# A nanobody against a MerR family regulator, edit by edit

An arginine on one of the target's helices stood out at this site, with the binder's CDR3 loop gathered around it. The target was a MerR family transcriptional regulator from Lactobacillaceae, and the binder was a nanobody.

Target sequence: MMNIAQVSEKFDITKETLRYWERSGLLPTIPRNESGYRDYGEYELNWIFFIQAMRKAGVSIEALVEFVELYRLKTDTRAAQKQLLVEQRDKLEQQKREIEKTLNYLNYKLDNFENHVLNYEIEKLHYKIDKKDQ

Starting binder: QVQLQESGGGLVQPGGSLRLSCAASGFTSSRGIMSWVRQAPGEGREWVSFIFIGSGRTYYADSVKGRFTIARDNVKNTLYLLMDSLKSDDTAVYYCAKIEFGPGDDQRYYWGQGTQVTVSS

Predicted structure:
């Protein structure tokens, strides 16, 4: 069992975010101890891990609320849950391809940096060397 | 309070089309799910389609996918089910539902009265 400060440190999530997730219906109702402080058990920690993993994968809060709502429905929604996850995977794969393109362009500029930039600077600036100093 | 009223049901031949409407009132939340659920005589309720109010994301049961379309008119606050290529198996009472979610497992279901759809040759 962990208090909110311990959970915040363990997952690197602010206490404010944890409270927000609870209010937003992303987390189950967190039990309270006799002193009124939140008391996180394994069930709550597994939910926090899942929510954090989905957020890191790029799932918006809105989409994640929808995923949790699908999960909580009494009807079998596993096909809809899978569809949402596939959509998120496809978005990540698209982003990966865009990052790879950008990285390839940057590597090209870096590989040619001395030749491209230096030659351009020499040609554009009419490099003037004062031979009187010799 | 939430109130739901369906309309648009009737008798139609196989292959025909119908548009069901669900007039909604008393909504105070921009979140939740609106849904169409049907019940054939002597059978349990079968989920047909739903739409998330916030995102507009839609889902369909396999039995109606490609033939039915769920849509929402935010101005009129009305949910629609456009049914094409109707089959005798689609004969049922169609209910409009709204599902609201609270913390934990708290779910509140609101149901309309239903509208009869009969597909018969």
């Amino acid at each position: 069992m962990m208090n909110i400060a311990q959970v915040s440190e363990k997952f690197d999530i602010t206490k404010e975010t944890l409270r927000y997730w609870e209010r937003s219906g992303l987390l189950p109702t967190i039990p309270r101890n006799e002193s009124g402080y939140r008391d996180y058990g394994e069930y709550e920690l597994n939910w926090i891990f899942f929510i954090q993993a989905m957020r890191k994968a790029g799932v918006s809060i809105e989409a994640l609320v929808e995923f949790v709502e699908l999960y909580r429905l009494k009807t079998d929604t596993r096909a809809a849950q899978k569809q949402l996850l596939v959509e998120q995977r496809d978005k990540l794969e698209q982003q990966k391809r865009e990052i790879e393109k950008t990285l390839n362009y940057l590597n090209y500029k870096l590989d040619n940096f001395e030749n491209h930039v230096l030659n351009y600077e020499i040609e554009k600036l009419h490099y003037k060397i004062d031979k009187k100093d010799q | 309070q939430v109130q739901l009223q369906e309309s648009g049901g009737g008798l139609v031949q196989p292959g025909g089309s119908l548009r069901l409407s669900c007039a909604a009132s008393g909504f105070t939340s921009s979140r939740g799910i609106m849904s169409w659920v049907r019940q054939a005589p002597g059978e349990g309720r079968e989920w047909v389609s739903f739409i998330f109010i916030g995102s507009g994301r839609t889902y369909y049961a396999d039995s109606v996918k490609g033939r039915f379309t769920i849509a929402r008119d935010n101005v009129k606050n009305t949910l629609y089910l456009l049914m094409d290529s109707l089959k005798s198996d689609d004969t049922a009472v169609y209910y409009c539902a709204k599902i609201e979610f609270g913390p934990g497992d708290d779910q509140r279901y609101y149901w309309g009265q239903g509208t009869q759809v009969t597909v018969s040759s």

All structures and outcomes here came from computational predictions of the interface, and none was measured. Numbering is sequential along each chain, with no antibody scheme.

That arginine was target Arg72, which hydrogen-bonded with binder Gly104, Asp106 and Gln107. Nearby, target Leu70 and Leu73 offered a hydrophobic surface, while target Glu66, Glu69 and Glu87 paired with binder arginines. Each step edited the working design, the best so far, which was initially the starting binder.

## 1. Arg57Gln and Phe101Ile

Carrying Arg57Gln and Phe101Ile, the binder formed a far weaker predicted interaction than the working design. In CDR2, Arg57 had made salt bridges with target Glu66 and Glu87; in CDR3, Phe101 had rested against target Glu69, Arg72 and Leu73. The variant could not be placed reliably and was dropped. Losing either the charge or the ring may have hurt.

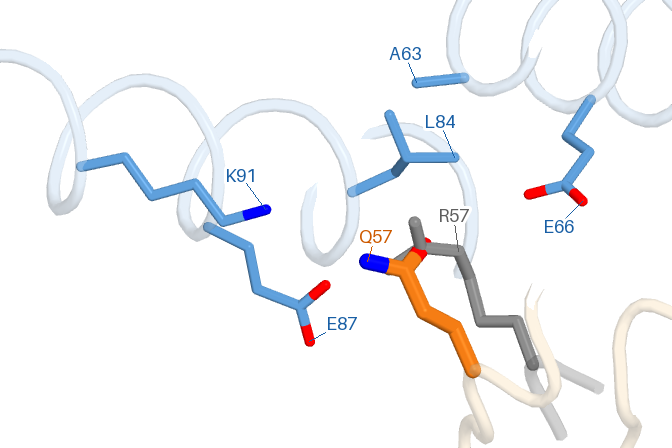
Arg57Gln, with the old side chain gray, the new one orange, and target residues including Glu66 and Glu87 blue. Only one of the repeated predictions is pictured each time, with dashes for its possible hydrogen bonds; the description keeps to bonds found in a majority of the models.

## 2. Ile33Val and Tyr59Arg

According to the prediction, the Ile33Val and Tyr59Arg variant bound far worse, so the working design stood. Ile33 in CDR1 had touched target Leu73, and Tyr59 in CDR2 had lain against target Ala80 and Gln83. The new contacts were uncertain, but a shorter side chain and a charge replacing a ring could each have spoiled packing.

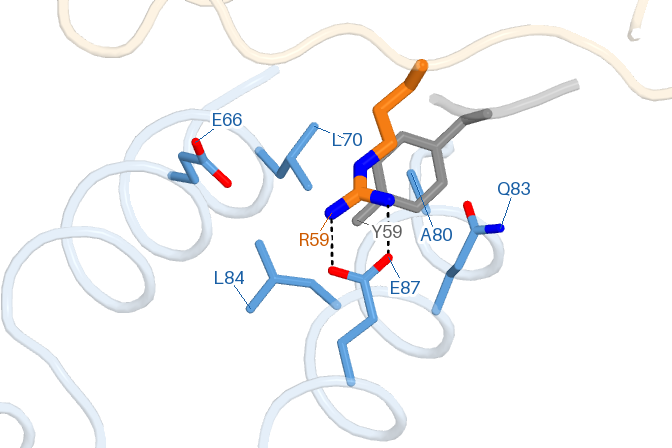
Tyr59Arg, with target Leu70, Ala80 and Gln83.

## 3. Ser55Lys and Gly104Asp

The Ser55Lys and Gly104Asp variant was expected to bind far worse and was discarded. Ser55 in CDR2 had hydrogen-bonded to target Glu66, and the Gly104 backbone to target Arg72. Both new charges looked complementary to those partners, yet no dependable arrangement emerged. Opposite charges help only where the geometry accommodates them.

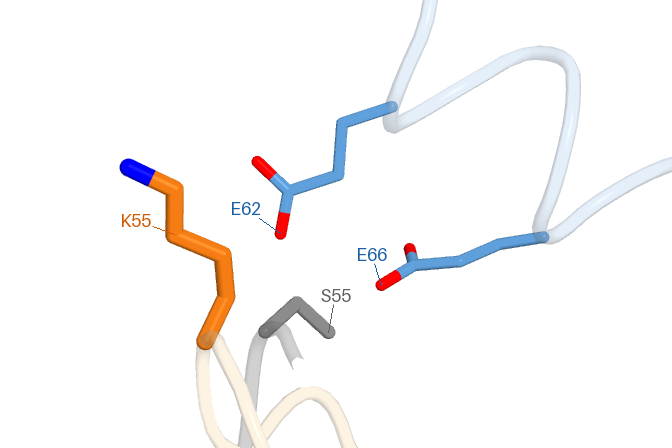
Ser55Lys, with target Glu62 and Glu66.

## 4. Arg31His and Gln107Ser

With Arg31His and Gln107Ser, the computed interaction roughly matched that of the working design, which was retained. In CDR1, His31 lost the arginine's salt bridge to target Glu69. Ser107 only grazed target Arg72, whose backbone the glutamine had hydrogen-bonded. Neither original contact seemed essential.

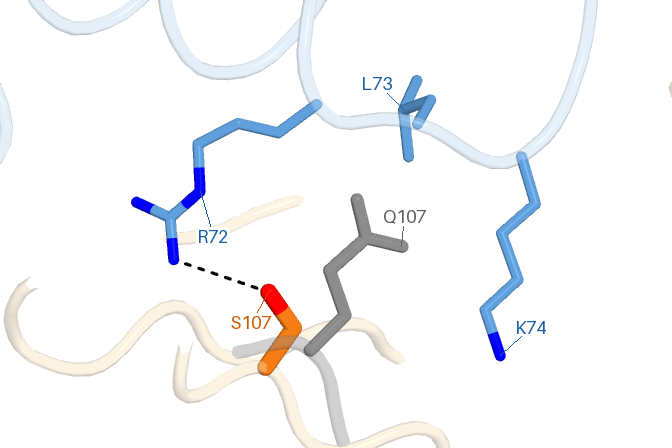
Gln107Ser, with target Arg72, Leu73 and Lys74.

## 5. Ser55Asn and Gly102Ile

The prediction had the Ser55Asn and Gly102Ile variant binding far worse, and neither edit was kept. Its placement was unresolved. Asparagine may have fitted poorly where serine bonded to target Glu66, or isoleucine may have disturbed CDR3 where glycine had brushed target Arg72.

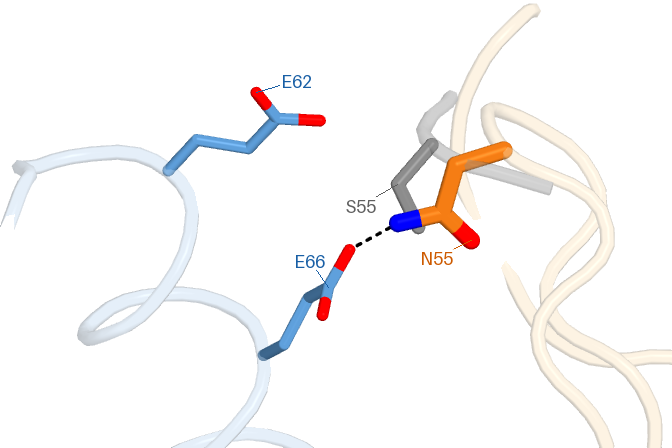
Ser55Asn, with target Glu62 and Glu66.

## 6. Phe101Arg and Gly104Arg

The Phe101Arg and Gly104Arg variant bound worse, as modelled, and was set aside. Arg101 exchanged the ring's packing for a hydrogen bond to the backbone of target Glu22, and lay near target Arg72, where like charges probably repelled. Binder positions 104 and 107 lost their hydrogen bonds to Arg72. Binder framework Trp47 gained a hydrogen bond to target Thr75, and binder Phe52 reached target Glu69, without making up the difference.

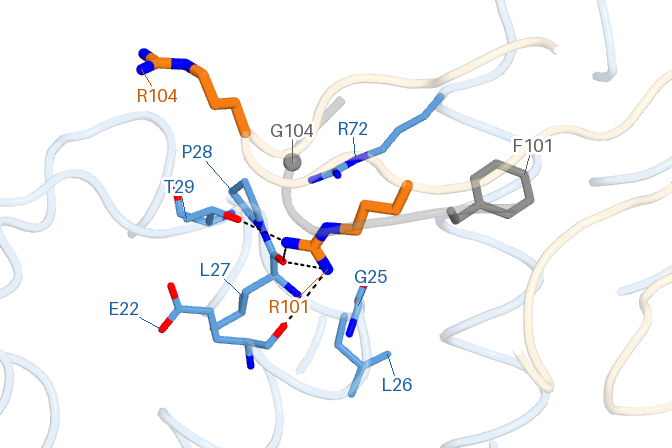
Phe101Arg and Gly104Arg, with target Glu22, Pro28 and Arg72.

## 7. Ser55Tyr and Ile99Ser

Carrying Ser55Tyr and Ile99Ser, the binder formed a far weaker modelled interaction, leaving the working design unchanged. No trustworthy pose resulted. A bulky ring replaced the serine bonded to target Glu66, and a small polar group replaced the CDR3 isoleucine against target Leu73; either could have been responsible.

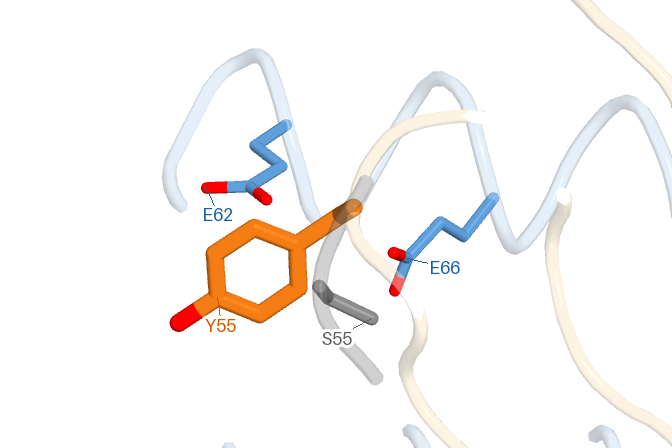
Ser55Tyr, with target Glu62 and Glu66.

## 8. Phe52Tyr and Gln107Ile

According to the prediction, the Phe52Tyr and Gln107Ile variant bound much like the working design, and it was not adopted. In CDR2, Tyr52 preserved the packing against target Glu66 and Leu70 and added a hydrogen bond to the Glu66 backbone. Ile107 leaned on target Arg72 instead of hydrogen-bonding to it. The effects may have been small or may have cancelled.

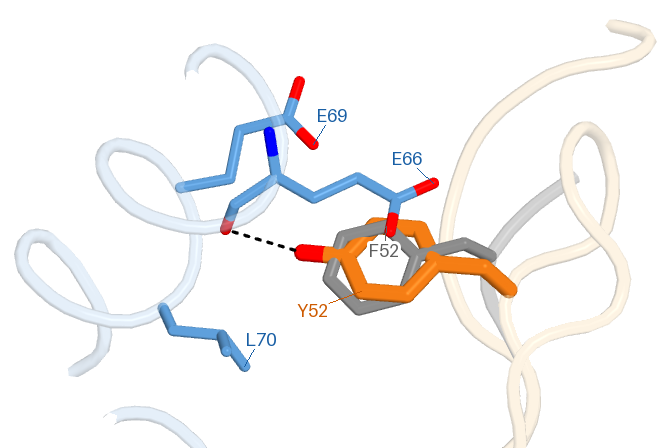
Phe52Tyr, with target Glu66, Glu69 and Leu70.

## 9. Ser55Glu and Tyr109Ile

The Ser55Glu and Tyr109Ile variant was expected to bind far worse and was dropped. Tyr109 in CDR3 had only skimmed target Leu73 and Lys74, whereas Ser55 had bonded to target Glu66. Repulsion between glutamates was plausible, though the complex was too uncertain to show it.

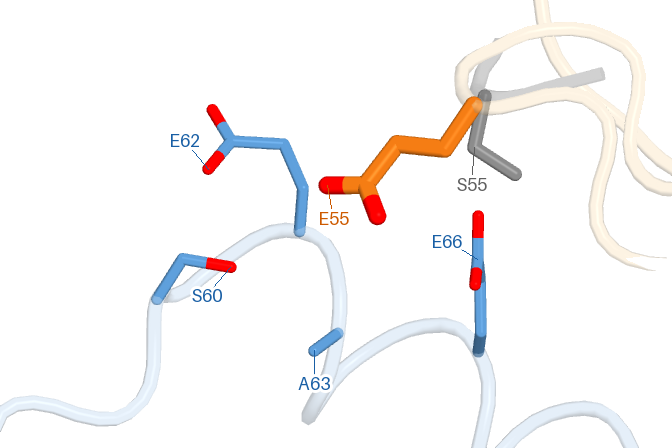
Ser55Glu, with target Ser60, Glu62, Ala63 and Glu66.

## 10. Ile33Thr and Phe50Leu

With Ile33Thr and Phe50Leu, the predicted interaction was weaker, and the working design stayed. Binder Ile33 and Phe50, the latter in CDR2, had covered target Leu73 and Leu70 respectively. The replacements could not be located with confidence, but both offered less hydrophobic surface for those leucines.

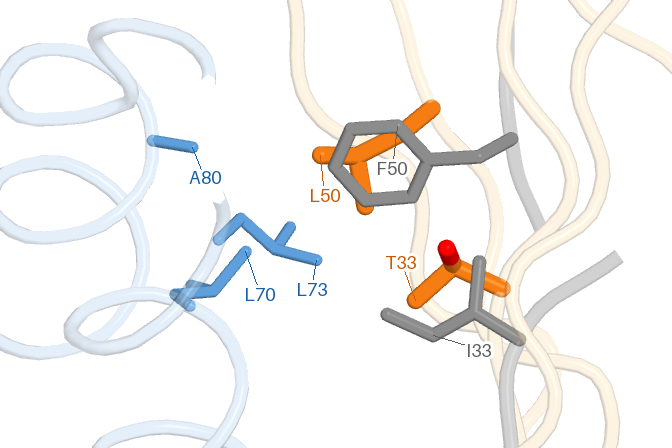
Phe50Leu and Ile33Thr, with target Leu70, Leu73 and Ala80.

## 11. Ser55Asn and Tyr59Val

The prediction had the Ser55Asn and Tyr59Val variant binding far worse, so it was discarded. No clear pose emerged. Valine may have been too short to reach target Ala80 and Gln83 as tyrosine had. Asparagine, replacing the serine bonded to target Glu66, had also featured in step 5, which strengthened suspicion without isolating it.

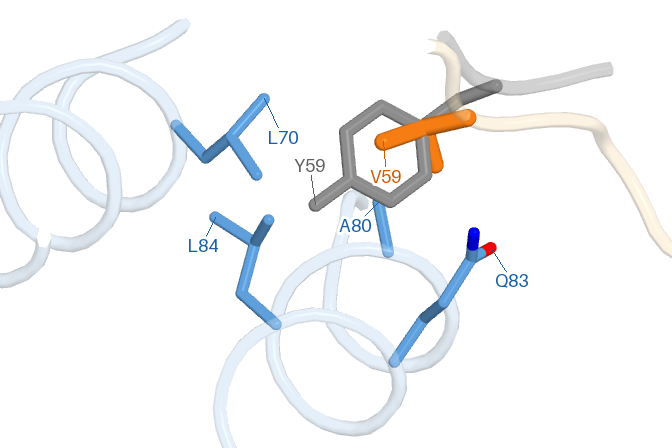
Tyr59Val, with target Ala80, Gln83 and Leu84.

## 12. Gly54Asn and Phe101Glu

The Gly54Asn and Phe101Glu variant bound far worse, as computed, and was not kept. Gly54 in CDR2 had made only glancing contact with target Glu62. The new geometry was unsettled, but Glu101 removed the ring and plausibly brought an unfavorable charge near target Glu69.

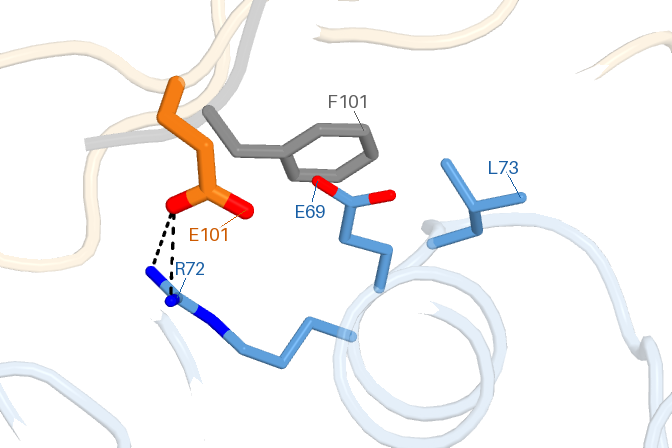
Phe101Glu, with target Glu69, Arg72 and Leu73.

## 13. Ile99Val and Gly102Pro

Carrying Ile99Val and Gly102Pro, the binder about matched the working design in predicted strength and did not replace it. Val99 still sat against target Leu73. Pro102 lost glycine's faint contact with target Arg72, and binder Gly104 lost its hydrogen bond there. A smaller branched side chain at 99 appeared acceptable.

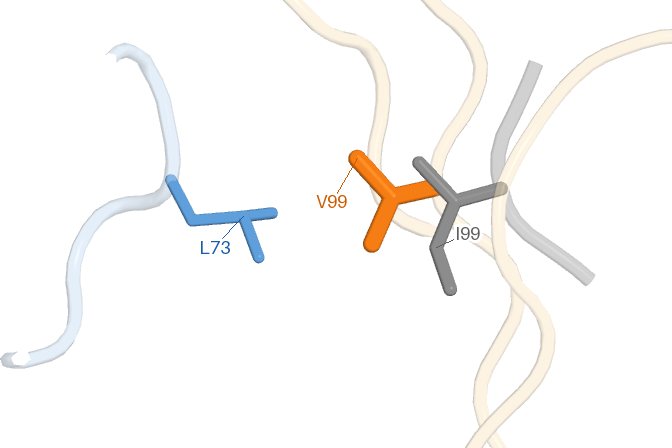
Ile99Val, with target Leu73.

## 14. Ser55Asp and Gly104Lys

According to the prediction, the Ser55Asp and Gly104Lys variant bound far worse, and both edits were dropped. With no reliable structure, explanations remained tentative. Aspartate may have repelled target Glu66, serine's former partner, while lysine may have strained the loop where glycine's backbone had bonded to target Arg72.

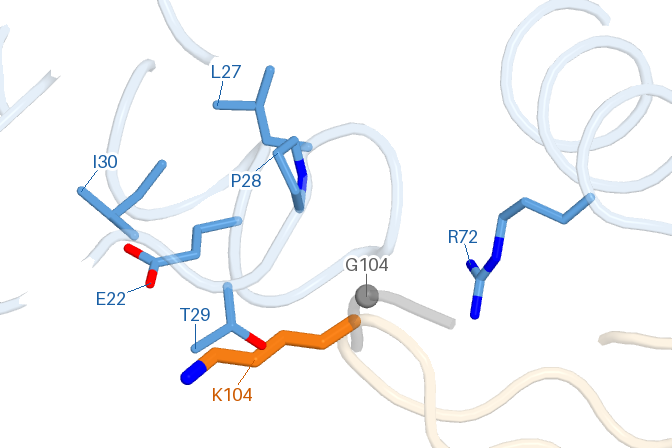
Gly104Lys laid onto the earlier design's pose, with target Glu22, Thr29 and Arg72.

## 15. Thr58Ile and Asp105Phe

The Thr58Ile and Asp105Phe variant was expected to bind better and became the working design. In CDR3, Asp105 had scarcely reached target Arg72, but Phe105 nestled against target Leu27, Pro28, Trp47, Val68 and Arg72. In CDR2, Ile58 lightly touched target Gln83, where threonine had made no lasting contact. Binder Phe52 also gained packing against target Glu69, and binder Gln107 a further hydrogen bond to Arg72. Covering a largely hydrophobic patch with a ring seemed the likeliest explanation, although neither edit was tried alone.

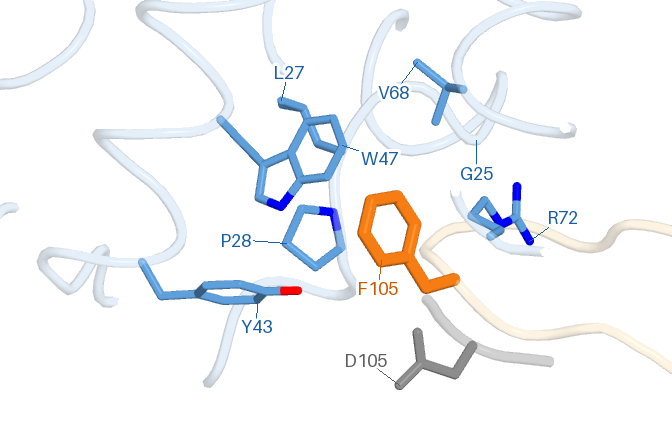
Asp105Phe, with target Leu27, Pro28, Trp47, Val68 and Arg72.

## 16. Phe52Trp and Ile99Thr

With Phe52Trp and Ile99Thr, the binder formed a stronger predicted interaction than the new working design, and both edits were carried forward. Trp52 kept the packing against target Glu66 and Leu70, though not Glu69, and Thr99 stayed against target Leu73. Binder Phe105 added target Leu26, binder Tyr59 exchanged target Gln83 for Ala79, and binder Gly104 lost a backbone hydrogen bond it had by then with target Glu22. These mixed shifts did not clearly explain the gain.

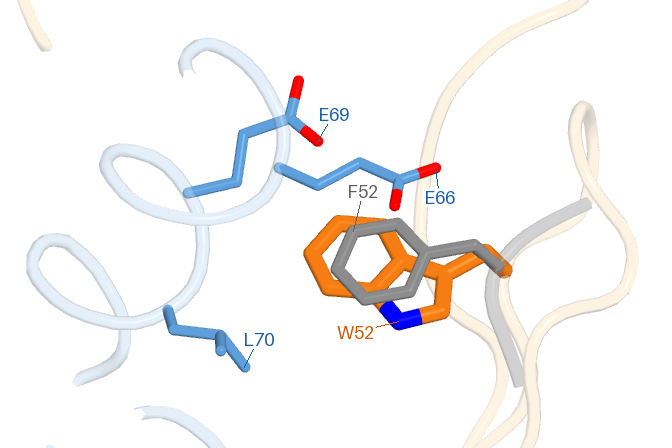
Phe52Trp, with target Glu66, Glu69 and Leu70.

## 17. Gly102Tyr and Gln107Thr

According to the prediction, the Gly102Tyr and Gln107Thr variant bound better than the working design, and both edits were kept. Tyr102 preserved the backbone hydrogen bond that glycine by now made to target Arg72. Thr107 still hydrogen-bonded to Arg72 but lost glutamine's bond to its backbone. The contacts left the improvement unexplained; a less flexible loop was one possibility.

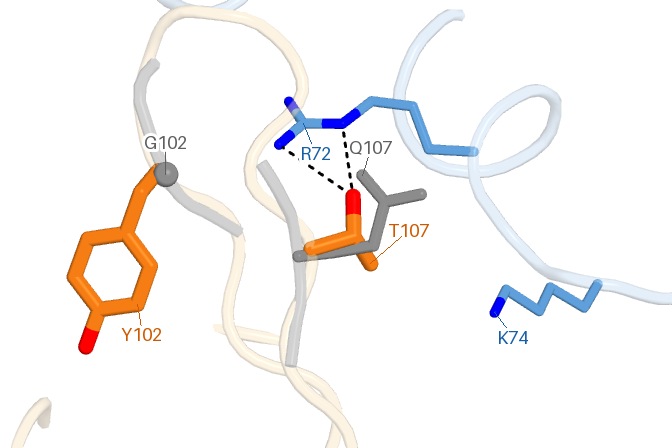
Gln107Thr and Gly102Tyr, with target Arg72 and Lys74.

## What this target wants from a binder

The best design came from step 17 and carried Phe52Trp, Thr58Ile, Ile99Thr, Gly102Tyr, Asp105Phe and Gln107Thr. It was predicted to bind far better than the start, with a confidently modelled interface.

Final binder: QVQLQESGGGLVQPGGSLRLSCAASGFTSSRGIMSWVRQAPGEGREWVSFIWIGSGRIYYADSVKGRFTIARDNVKNTLYLLMDSLKSDDTAVYYCAKTEFYPGFDTRYYWGQGTQVTVSS

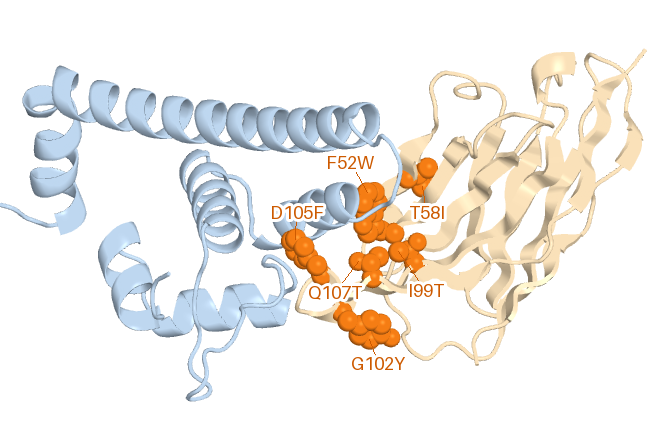
The final complex, with the target pale blue, the binder pale orange, and side chains that differ from the start as orange spheres.

The predictions favored aromatic side chains over the target's hydrophobic surfaces: binder Phe105 on the patch around Leu27, Trp47 and Val68, binder Phe50, Trp52 and Phe101 across Leu70 and Leu73, and binder Tyr59 on Ala79 and Ala80. Facing the acidic region, they favored a small hydroxyl at binder position 55 for target Glu66, and arginine at 57 for target Glu66 and Glu87. Target Arg72 was held by binder Thr107 and the backbones of binder Tyr102 and Asp106, while binder position 99 accepted isoleucine, valine or threonine.

The predictions disfavored variants with larger or charged residues at binder position 55, charges at 101 or 104, no charge at 57, or less hydrophobic surface at 33, 50, 59 and 101. Because every edit came paired with another, these preferences remained inferences about the individual positions.